The target is an N-acetyltransferase domain-containing protein.

Target sequence: MITYEIARNYDIEKIIEVFESSGIIRPTKEKERIRSMFENANLIYFAYNNGELIGLARCVTDFSYCCYLSDLAVKKEYQKQGVGKKLIEKVREHIGEKVSLILLAANSAMNYYPKIDFEKADNAFIIKRKS

Starting nanobody, numbered sequentially along the chain: EVQLVESGGGQVETGGSLRLSCQASGSLSSLRYMAWFRQRPGKEREFVATIIISSGVTTYGSSVKGRFTISRDNAKSTVYLQMNSLKPEDTAVYYCYAQGKGYVSWGQGTQVTVSS

Co-folded model of the target and the binder:
Amino acid sequence: MITYEIARNYDIEKIIEVFESSGIIRPTKEKERIRSMFENANLIYFAYNNGELIGLARCVTDFSYCCYLSDLAVKKEYQKQGVGKKLIEKVREHIGEKVSLILLAANSAMNYYPKIDFEKADNAFIIKRKS
Amino acid sequence: EVQLVESGGGQVETGGSLRLSCQASGSLSSLRYMAWFRQRPGKEREFVATIIISSGVTTYGSSVKGRFTISRDNAKSTVYLQMNSLKPEDTAVYYCYAQGKGYVSWGQGTQVTVSS
């Protein structure tokens, strides 16, 4: 049974397993950087299958105007089963209707997010991180 | 890390009201936000309400919006959940939650039972 919970603790090793299984590119060899990412984010939902961490949504938000969904990752064997959609629903319920939910889609996910209510933003600009 | 103690749970009839309290062991100013979650019988723990400590901004789950109000008293290091117009589906264990920098804290939970 898959459950969806706000983060209770930050098991960095299990988080890295999710990132690596999911195919999302994150600096998983820099454990202290991963720890800093999770310690300094303020809205994180985890998905569990019978106690096993299988997915996550990590956000930074002011709870008033904007919420940036930086990481949406689901272990490969659990992909395409609605886990990512459910994680996003938990985030949306928590931040409410007055807060924009913003993300940058991987090229492979460009057709996924419109199916779950995201609009393309034609006015976005980025200065990319170099590492 | 702060410790959280909930109180105010109990049994109430449909349409009634209850006020839950959550007292933190230290100043609320050390926290990013506090929240209430609940776990209904046979269900996963779900979001109920959040209050941002510095600003007082609140957010509510769709099933409780308009009926529940979260508030705080910084002098007493306490967060409240005023629950009005209670329904049988509000029967749950209610948990207080606090997020500080790099950690979270949960209370032990308080039972709310709404009878028909």
């Amino acid at each position: 049974m898959i459950t969806y919970e706000i983060a209770r603790n930050y098991d960095i090793e299990k988080i890295i397993e999710v990132f690596e299984s999911s195919g999302i590119i994150r600096p998983t060899k820099e454990k202290e950087r991963i720890r800093s990412m999770f310690e300094n984010a303020n809205l994180i939902y985890f998905a569990y299958n019978n106690g096993e961490l299988i997915g996550l949504a990590r956000c930074v938000t002011d709870f008033s105007y904007c919420c940036y969904l930086s990481d949406l990752a689901v272990k490969k064997e659990y992909q395409k089963q609605g886990v990512g959609k459910k994680l996003i629903e938990k985030v949306r319920e928590h931040i409410g209707e007055k807060v924009s939910l913003i993300l940058l889609a991987a090229n492979s996910a460009m057709n996924y997010y419109p199916k779950i209510d995201f609009e393309k933003a034609d006015n976005a600009f980025i200065i990319k991180r170099k590492s | 890390e702060v410790q959280l103690v909930e109180s105010g749970g109990g049994q109430v009839e449909t349409g009634g009201s209850l006020r839950l309290s959550c007292q933190a062991s230290g100043s609320l100013s050390s926290l990013r936000y506090m929240a209430w979650f609940r776990q209904r019988p046979g269900k996963e723990r779900e979001f109920v309400a959040t209050i941002i400590i510095s600003s007082g901004v609140t957010t509510y789950g769709s099933s409780v919006k308009g009926r529940f109000t979260i508030s705080r008293d910084n002098a007493k290091s306490t967060v409240y959940l005023q629950m009005n117009s209670l329904k049988p589906e509000d029967t749950a264990v209610y948990y207080c939650y606090a997020q500080g920098k790099g950690y979270v804290s949960w209370g032990q939970g308080t039972q709310v039972t709404v009878s028909s």

All structures and binding changes described here are computed predictions, not measurements.

I only have budget for variants that improve binding. Does T59F with Y97W qualify?

Result: It doesn't; predicted binding falls sharply. In the starting nanobody, Thr59 in CDR2 rests against target Ile95, and Tyr97 in CDR3 against target Ile6. Both mutations add bulk, which may crowd these contacts, but the variant cannot be placed reliably on the target, so the cause is uncertain.

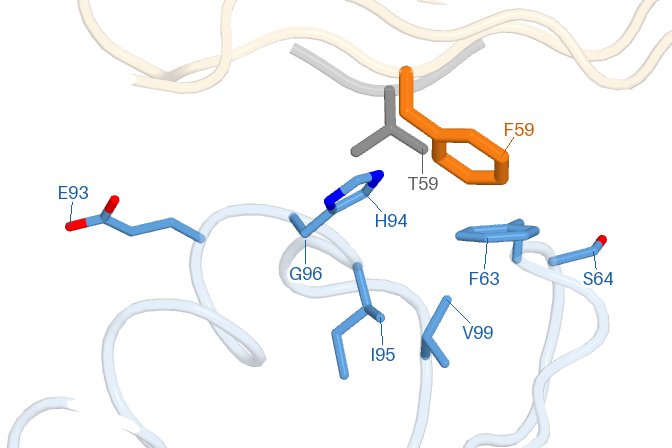
T59F near target Phe63, His94 and Ile95, with the old side chain gray, the new one orange and the target's residues blue. Dashes in these pictures mark polar contacts in a single prediction; the description keeps to bonds found in a majority of the models.

Is the T50S and I52R variant an improvement over the starting design?

Result: No, it is predicted to be a large step backward. In the original CDR2, Thr50 hydrogen-bonds to target His94 and Ile52 lies against target Phe63. Putting a charge in place of that hydrophobic contact could be costly, though there is no dependable model of the complex to confirm it. The starting design stays.

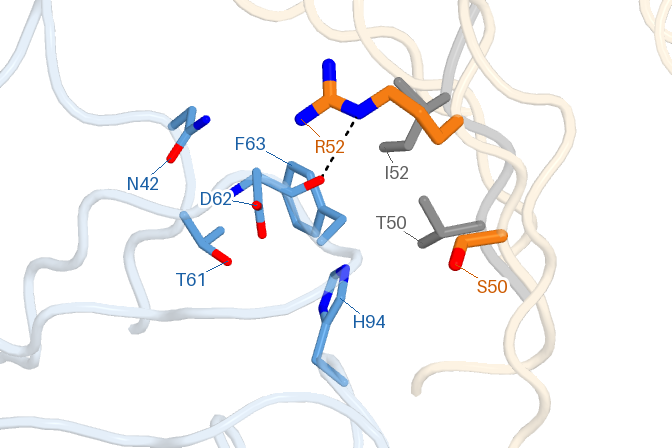
T50S and I52R beside target Asp62, Phe63 and His94.

Do Y33W and T50N make this a better or a worse binder?

Result: A far better binder, by prediction, and both mutations are carried forward. Tyr33 in CDR1 touches target Phe63 and hydrogen-bonds to the backbone of target Asn42. Tryptophan keeps both contacts, and its larger ring system also reaches target Ile6 and His94.

In CDR2, Asn50 rests against target His94 where threonine made a hydrogen bond. Binder Val57 also meets target Ser64, and binder Ser62 gains hydrogen bonds to target Glu93. Fuller coverage of the hydrophobic and aromatic patch plausibly helps, but neither mutation can be credited alone.

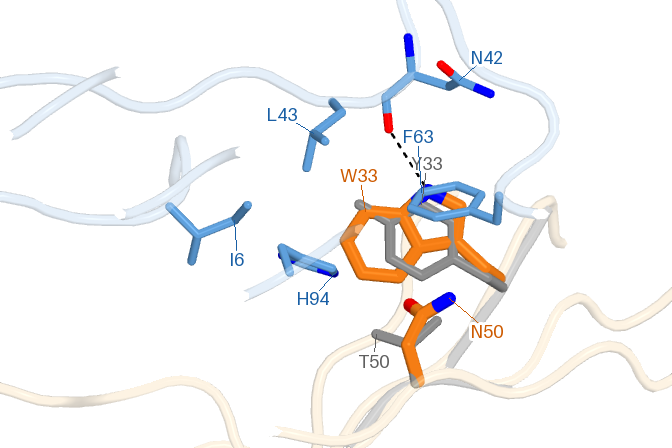
Y33W and T50N among target Ile6, Asn42, Phe63 and His94.

Would R32W with I52V be considered an affinity-maturing change?

Result: Yes, predicted affinity rises, making this the best design so far. Arg32 in CDR1 hydrogen-bonds to the target backbone at Glu39 and Ala41, whereas tryptophan lies against target Asn40 and Asn42, whose flat amides can suit an aromatic face. The smaller Val52 keeps the CDR2 contact with target Phe63. Binder Gln99 meanwhile trades its contacts with target Asn42 for a hydrogen bond to target Tyr10. Either mutation could account for the gain.

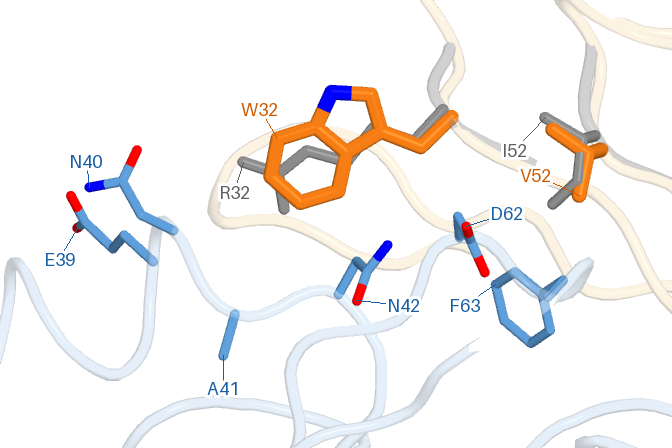
R32W and I52V with target Glu39, Asn40, Asn42 and Phe63.

Quick check on W32Y with W33R: gain, loss, or wash?

Result: A large predicted loss. In CDR1, Tyr32 only grazes target Asn40. Arg33 retains the backbone bond to target Asn42 and the contact with target Phe63, and it hydrogen-bonds to target His94, but it leaves target Ile6. Binder Asn50, Tyr97 and Gln99 each lose a hydrogen bond. Reduced packing and a charge beside a hydrophobic patch may both contribute.

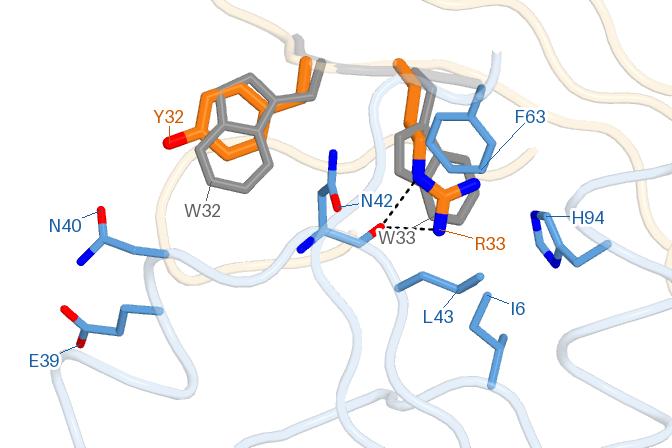
W32Y and W33R near target Ile6, Asn40, Asn42, Phe63 and His94.

Is W32F with N50T neutral as far as binding goes?

Result: No, it is predicted to be strongly detrimental. Phe32 keeps the contact with target Asn42 but not Asn40. Asn50 in the best design so far both hydrogen-bonds to and presses against target His94, while threonine keeps only the bond. Binder Thr59 also loses its packing against target Ile95, suggesting a looser fit along CDR2.

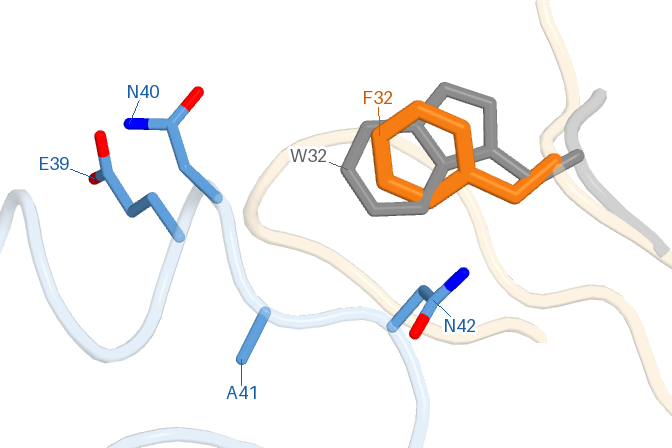
W32F beside target Glu39, Asn40, Ala41 and Asn42.

If only variants that improve binding are worth keeping, does W32F with W33L qualify?

Result: It doesn't; modelled binding drops steeply. Phe32 finds no lasting contact, and Leu33 holds on to target Phe63 alone, giving up target Ile6 and His94. Leucine's side chain also cannot donate a hydrogen bond to target Asn42. Binder Gln99 picks up bonds to that residue, apparently too little to make up for the thinner CDR1 contact.

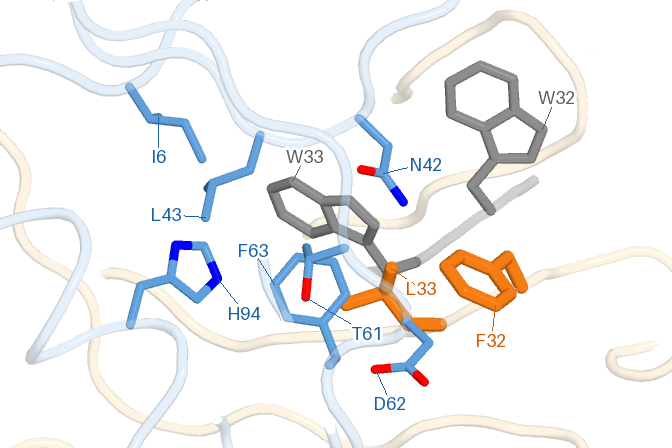
W32F and W33L with target Ile6, Asn42, Phe63 and His94.

Is the W32Y and K101Y variant an improvement over the best design so far?

Result: No, it is a step backward in predicted binding. Tyr32 rests on target Asn42 but loses target Asn40. In CDR3, Lys101 only brushes target Glu39 and Asn40, and its replacement merely skims that glutamate. The added ring therefore seems to offer little in return for the contact lost in CDR1.

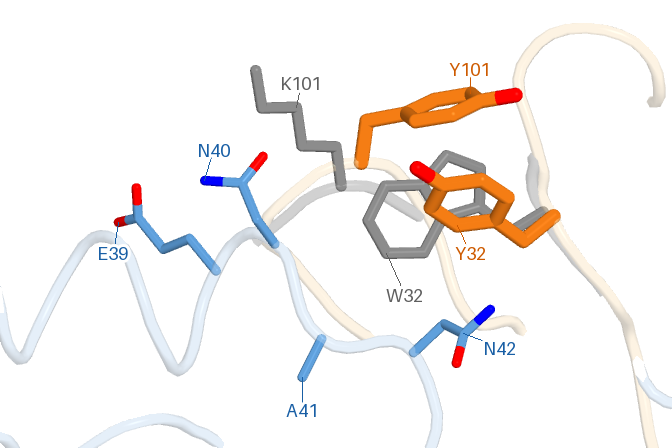
W32Y and K101Y near target Glu39, Asn40 and Asn42.

Could you assess whether V104G makes a better or a worse binder?

Result: A better binder in the prediction, and the mutation is kept. Val104 in CDR3 leans on target Ala7 and Arg8, whereas glycine forms a backbone-to-backbone hydrogen bond with that arginine. Removing the side chain probably lets the main chain approach or turn more freely. The gain belongs to this one mutation, and it comes even though binder Gln99 loses its bond to target Tyr10.

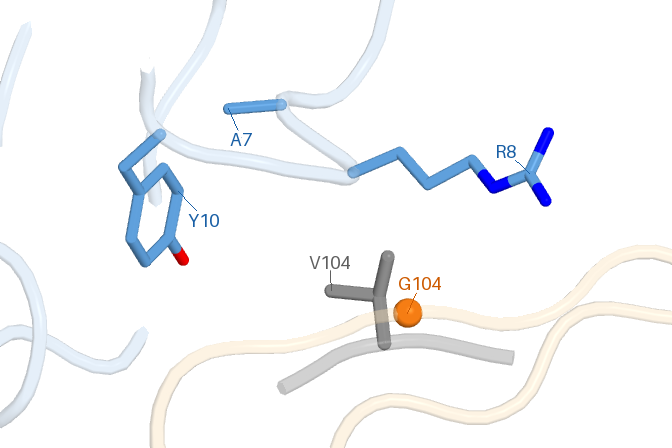
V104G beside target Ala7, Arg8 and Tyr10.

Would W33F with G104H mature affinity?

Result: No, it badly erodes predicted affinity. Phe33 still covers target Ile6, Phe63 and His94, but it has no ring NH to bond with the backbone of target Asn42. His104 contacts target Arg8 and Asn9 and bonds to the arginine's backbone, yet the pairing between the two main chains is gone. Either loss may matter, as may a hydrogen bond lost between binder Ser62 and target Glu93.

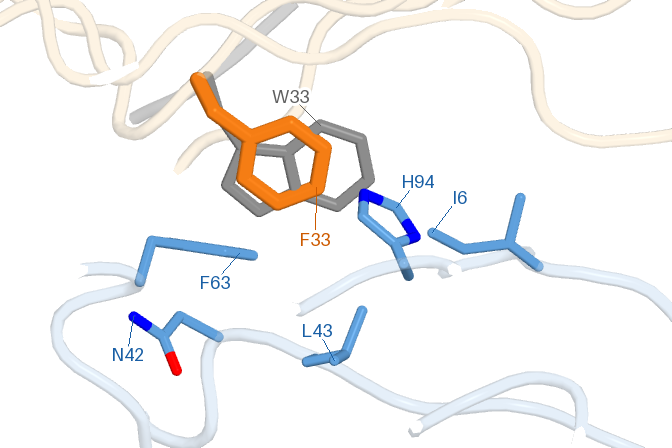
W33F among target Ile6, Asn42, Phe63 and His94.

Q99S with G102M: gain, loss, or wash?

Result: A large loss in computed binding. Both CDR3 residues touch the target only lightly, Gln99 at target Ile6, Ala7, Tyr10 and Asn42, and Gly102 at target Arg8, Tyr10 and Glu39. Ser99 just grazes target Asn42, and Met102 has no stable partner. Such faint contacts do not explain the size of the drop; the loop's shape may depend on these residues.

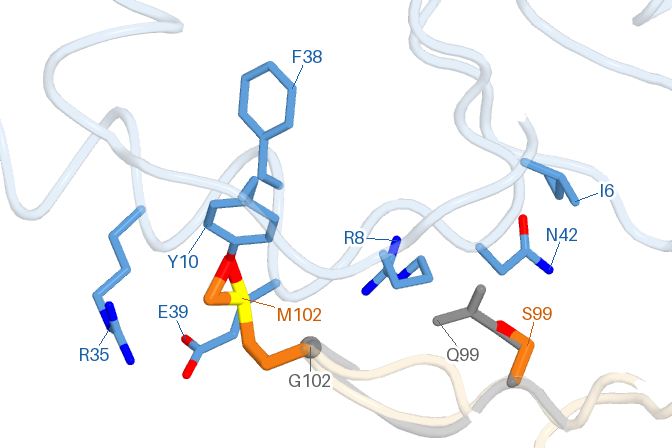
Q99S and G102M near target Arg8, Tyr10, Glu39 and Asn42.

Is W32Y with W33Q a neutral change for binding?

Result: Yes, it is predicted to be about neutral, so both tryptophans stay. Tyr32 keeps the contact with target Asn42 and bonds to the backbone of target Glu39. Gln33 gives up tryptophan's packing but preserves the backbone bond to target Asn42 and adds a bond to target His94. Binder Gln99 gains bonds to target Tyr10 and Ala41, while binder Glu44 and Asn50 each lose one. The new polar contacts appear to balance the losses.

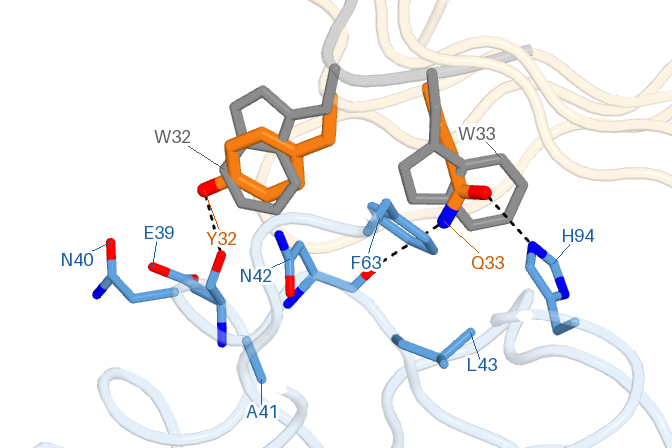
W32Y and W33Q with target Glu39, Asn42, Phe63 and His94.

Do W32E and V57Q turn this into a better or a worse binder?

Result: A worse binder, as modelled. Glu32 scarcely reaches target Asn42, and its charge may be unwelcome near target Glu39. In CDR2, Val57 sits against target Phe63, a hydrophobic contact that the polar glutamine mostly loses. Binder Ser62 also loses its bonds to target Glu93, and binder Lys65 its salt bridge to target Glu97, although binder Lys101 gains a bond to target Asn40.

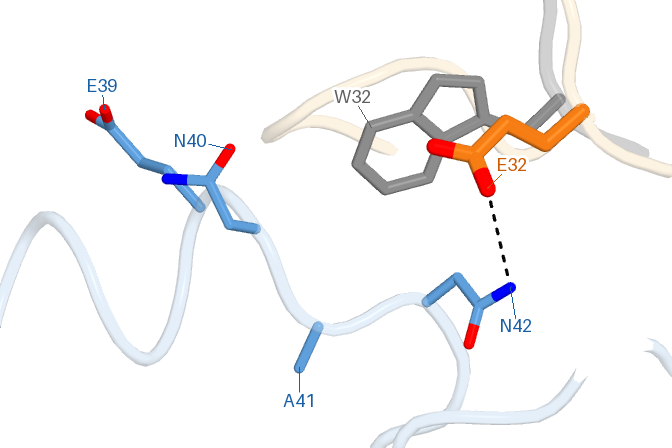
W32E beside target Glu39, Asn40, Ala41 and Asn42.

On a budget reserved for improved binding, does W32F with W33Y qualify?

Result: It doesn't; expected binding is far weaker. Phe32 touches only target Asn42. Tyr33 spans target Ile6, Phe63 and His94 but here makes no backbone bond to that asparagine. The binder's links to target Glu93 and Glu97 also thin out or vanish. Keeping both CDR1 positions aromatic is evidently not enough.

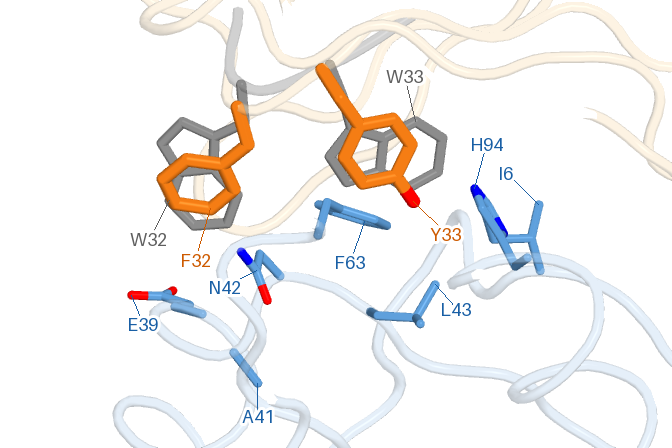
W32F and W33Y near target Ile6, Asn42, Phe63 and His94.

Does the W32K and W33M variant improve on the best design so far?

Result: No, predicted binding is on par, and the pair is not adopted. Lys32 replaces ring packing with hydrogen bonds to the target backbone at Glu39 and Ala41, as the original arginine had. Met33 only brushes target Ile6 and His94. Binder Gln99 now bonds to the backbone of target Asn42 and binder Thr59 meets target Phe63, so other residues may be taking over the work of Trp33.

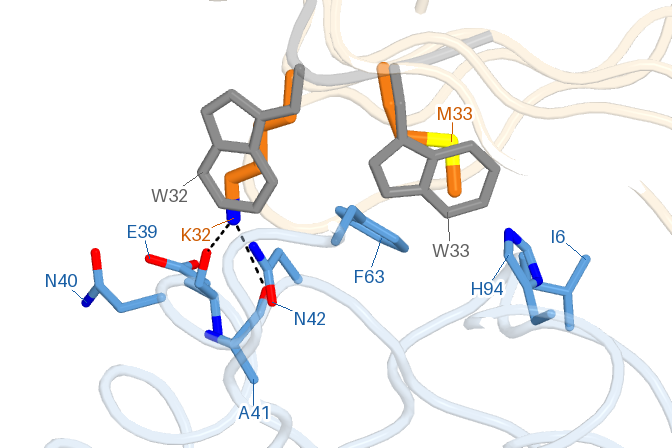
W32K and W33M with target Ile6, Glu39, Ala41, Asn42 and His94.

Would G104Q count as an affinity-maturing change?

Result: No, it erodes predicted affinity. Glutamine at this CDR3 position lies against target Ala7, Arg8 and Tyr10 and bonds to the backbone of target Asn9, but glycine's main-chain bond to target Arg8 disappears. As with valine, side-chain contact seems to be worth less here than the backbone pairing or flexibility that glycine allows.

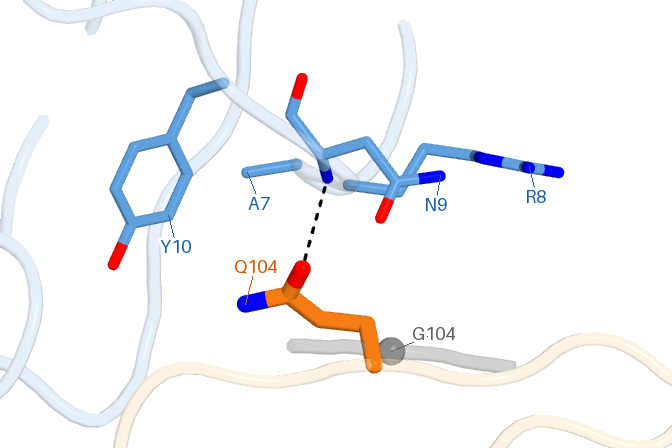
G104Q beside target Ala7, Arg8, Asn9 and Tyr10.

The best design overall carries R32W, Y33W, T50N, I52V and V104G. It is predicted to bind far better than the starting nanobody, with a confidently modelled interface.

Final sequence: EVQLVESGGGQVETGGSLRLSCQASGSLSSLWWMAWFRQRPGKEREFVANIVISSGVTTYGSSVKGRFTISRDNAKSTVYLQMNSLKPEDTAVYYCYAQGKGYGSWGQGTQVTVSS

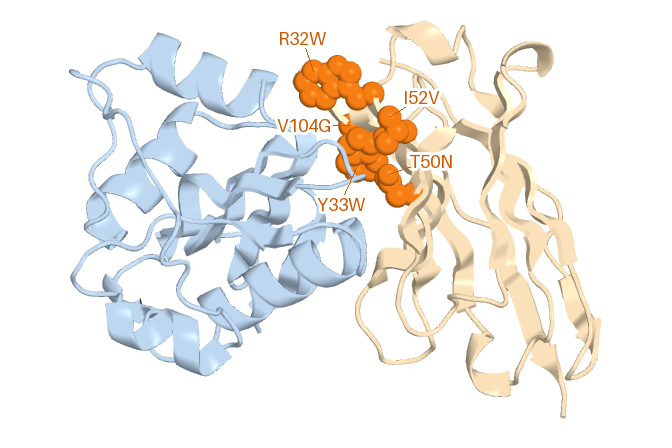
The whole final complex, with the target pale blue, the binder pale orange and the side chains that differ from the start as orange spheres.

The predictions favor a binder that covers target Ile6, Phe63 and His94 while hydrogen-bonding to exposed backbone nearby. Binder Trp33 does both, with Trp32 lying against target Asn40 and Asn42. In CDR2, they favor Asn50 against target His94 and small hydrophobic residues, Val52 and Val57, against target Phe63. The clearest single preference is for binder Gly104, whose backbone pairs with target Arg8.

Around this core, binder Phe37, Tyr97 and Trp106 pack against target Ile6, and binder Phe47 and Thr59 meet the target's Glu93 to Ile95 stretch. Binder Ser62 hydrogen-bonds to target Glu93, and salt bridges join binder Glu1 to target Arg8, binder Glu44 to target Lys86 and Lys90, and binder Lys65 to target Glu97.

Binder positions 32 and 33 are best chosen together: Tyr32 with Gln33, or Lys32 with Met33, roughly matches the two tryptophans, while every variant containing Phe32 fares far worse. The predictions also disfavor the larger side chains tried at binder position 104 and, on the evidence of paired mutations only, bulkier residues at 59 and 97, charged or polar replacements at 52 and 57, and changing Gln99 and Gly102 together.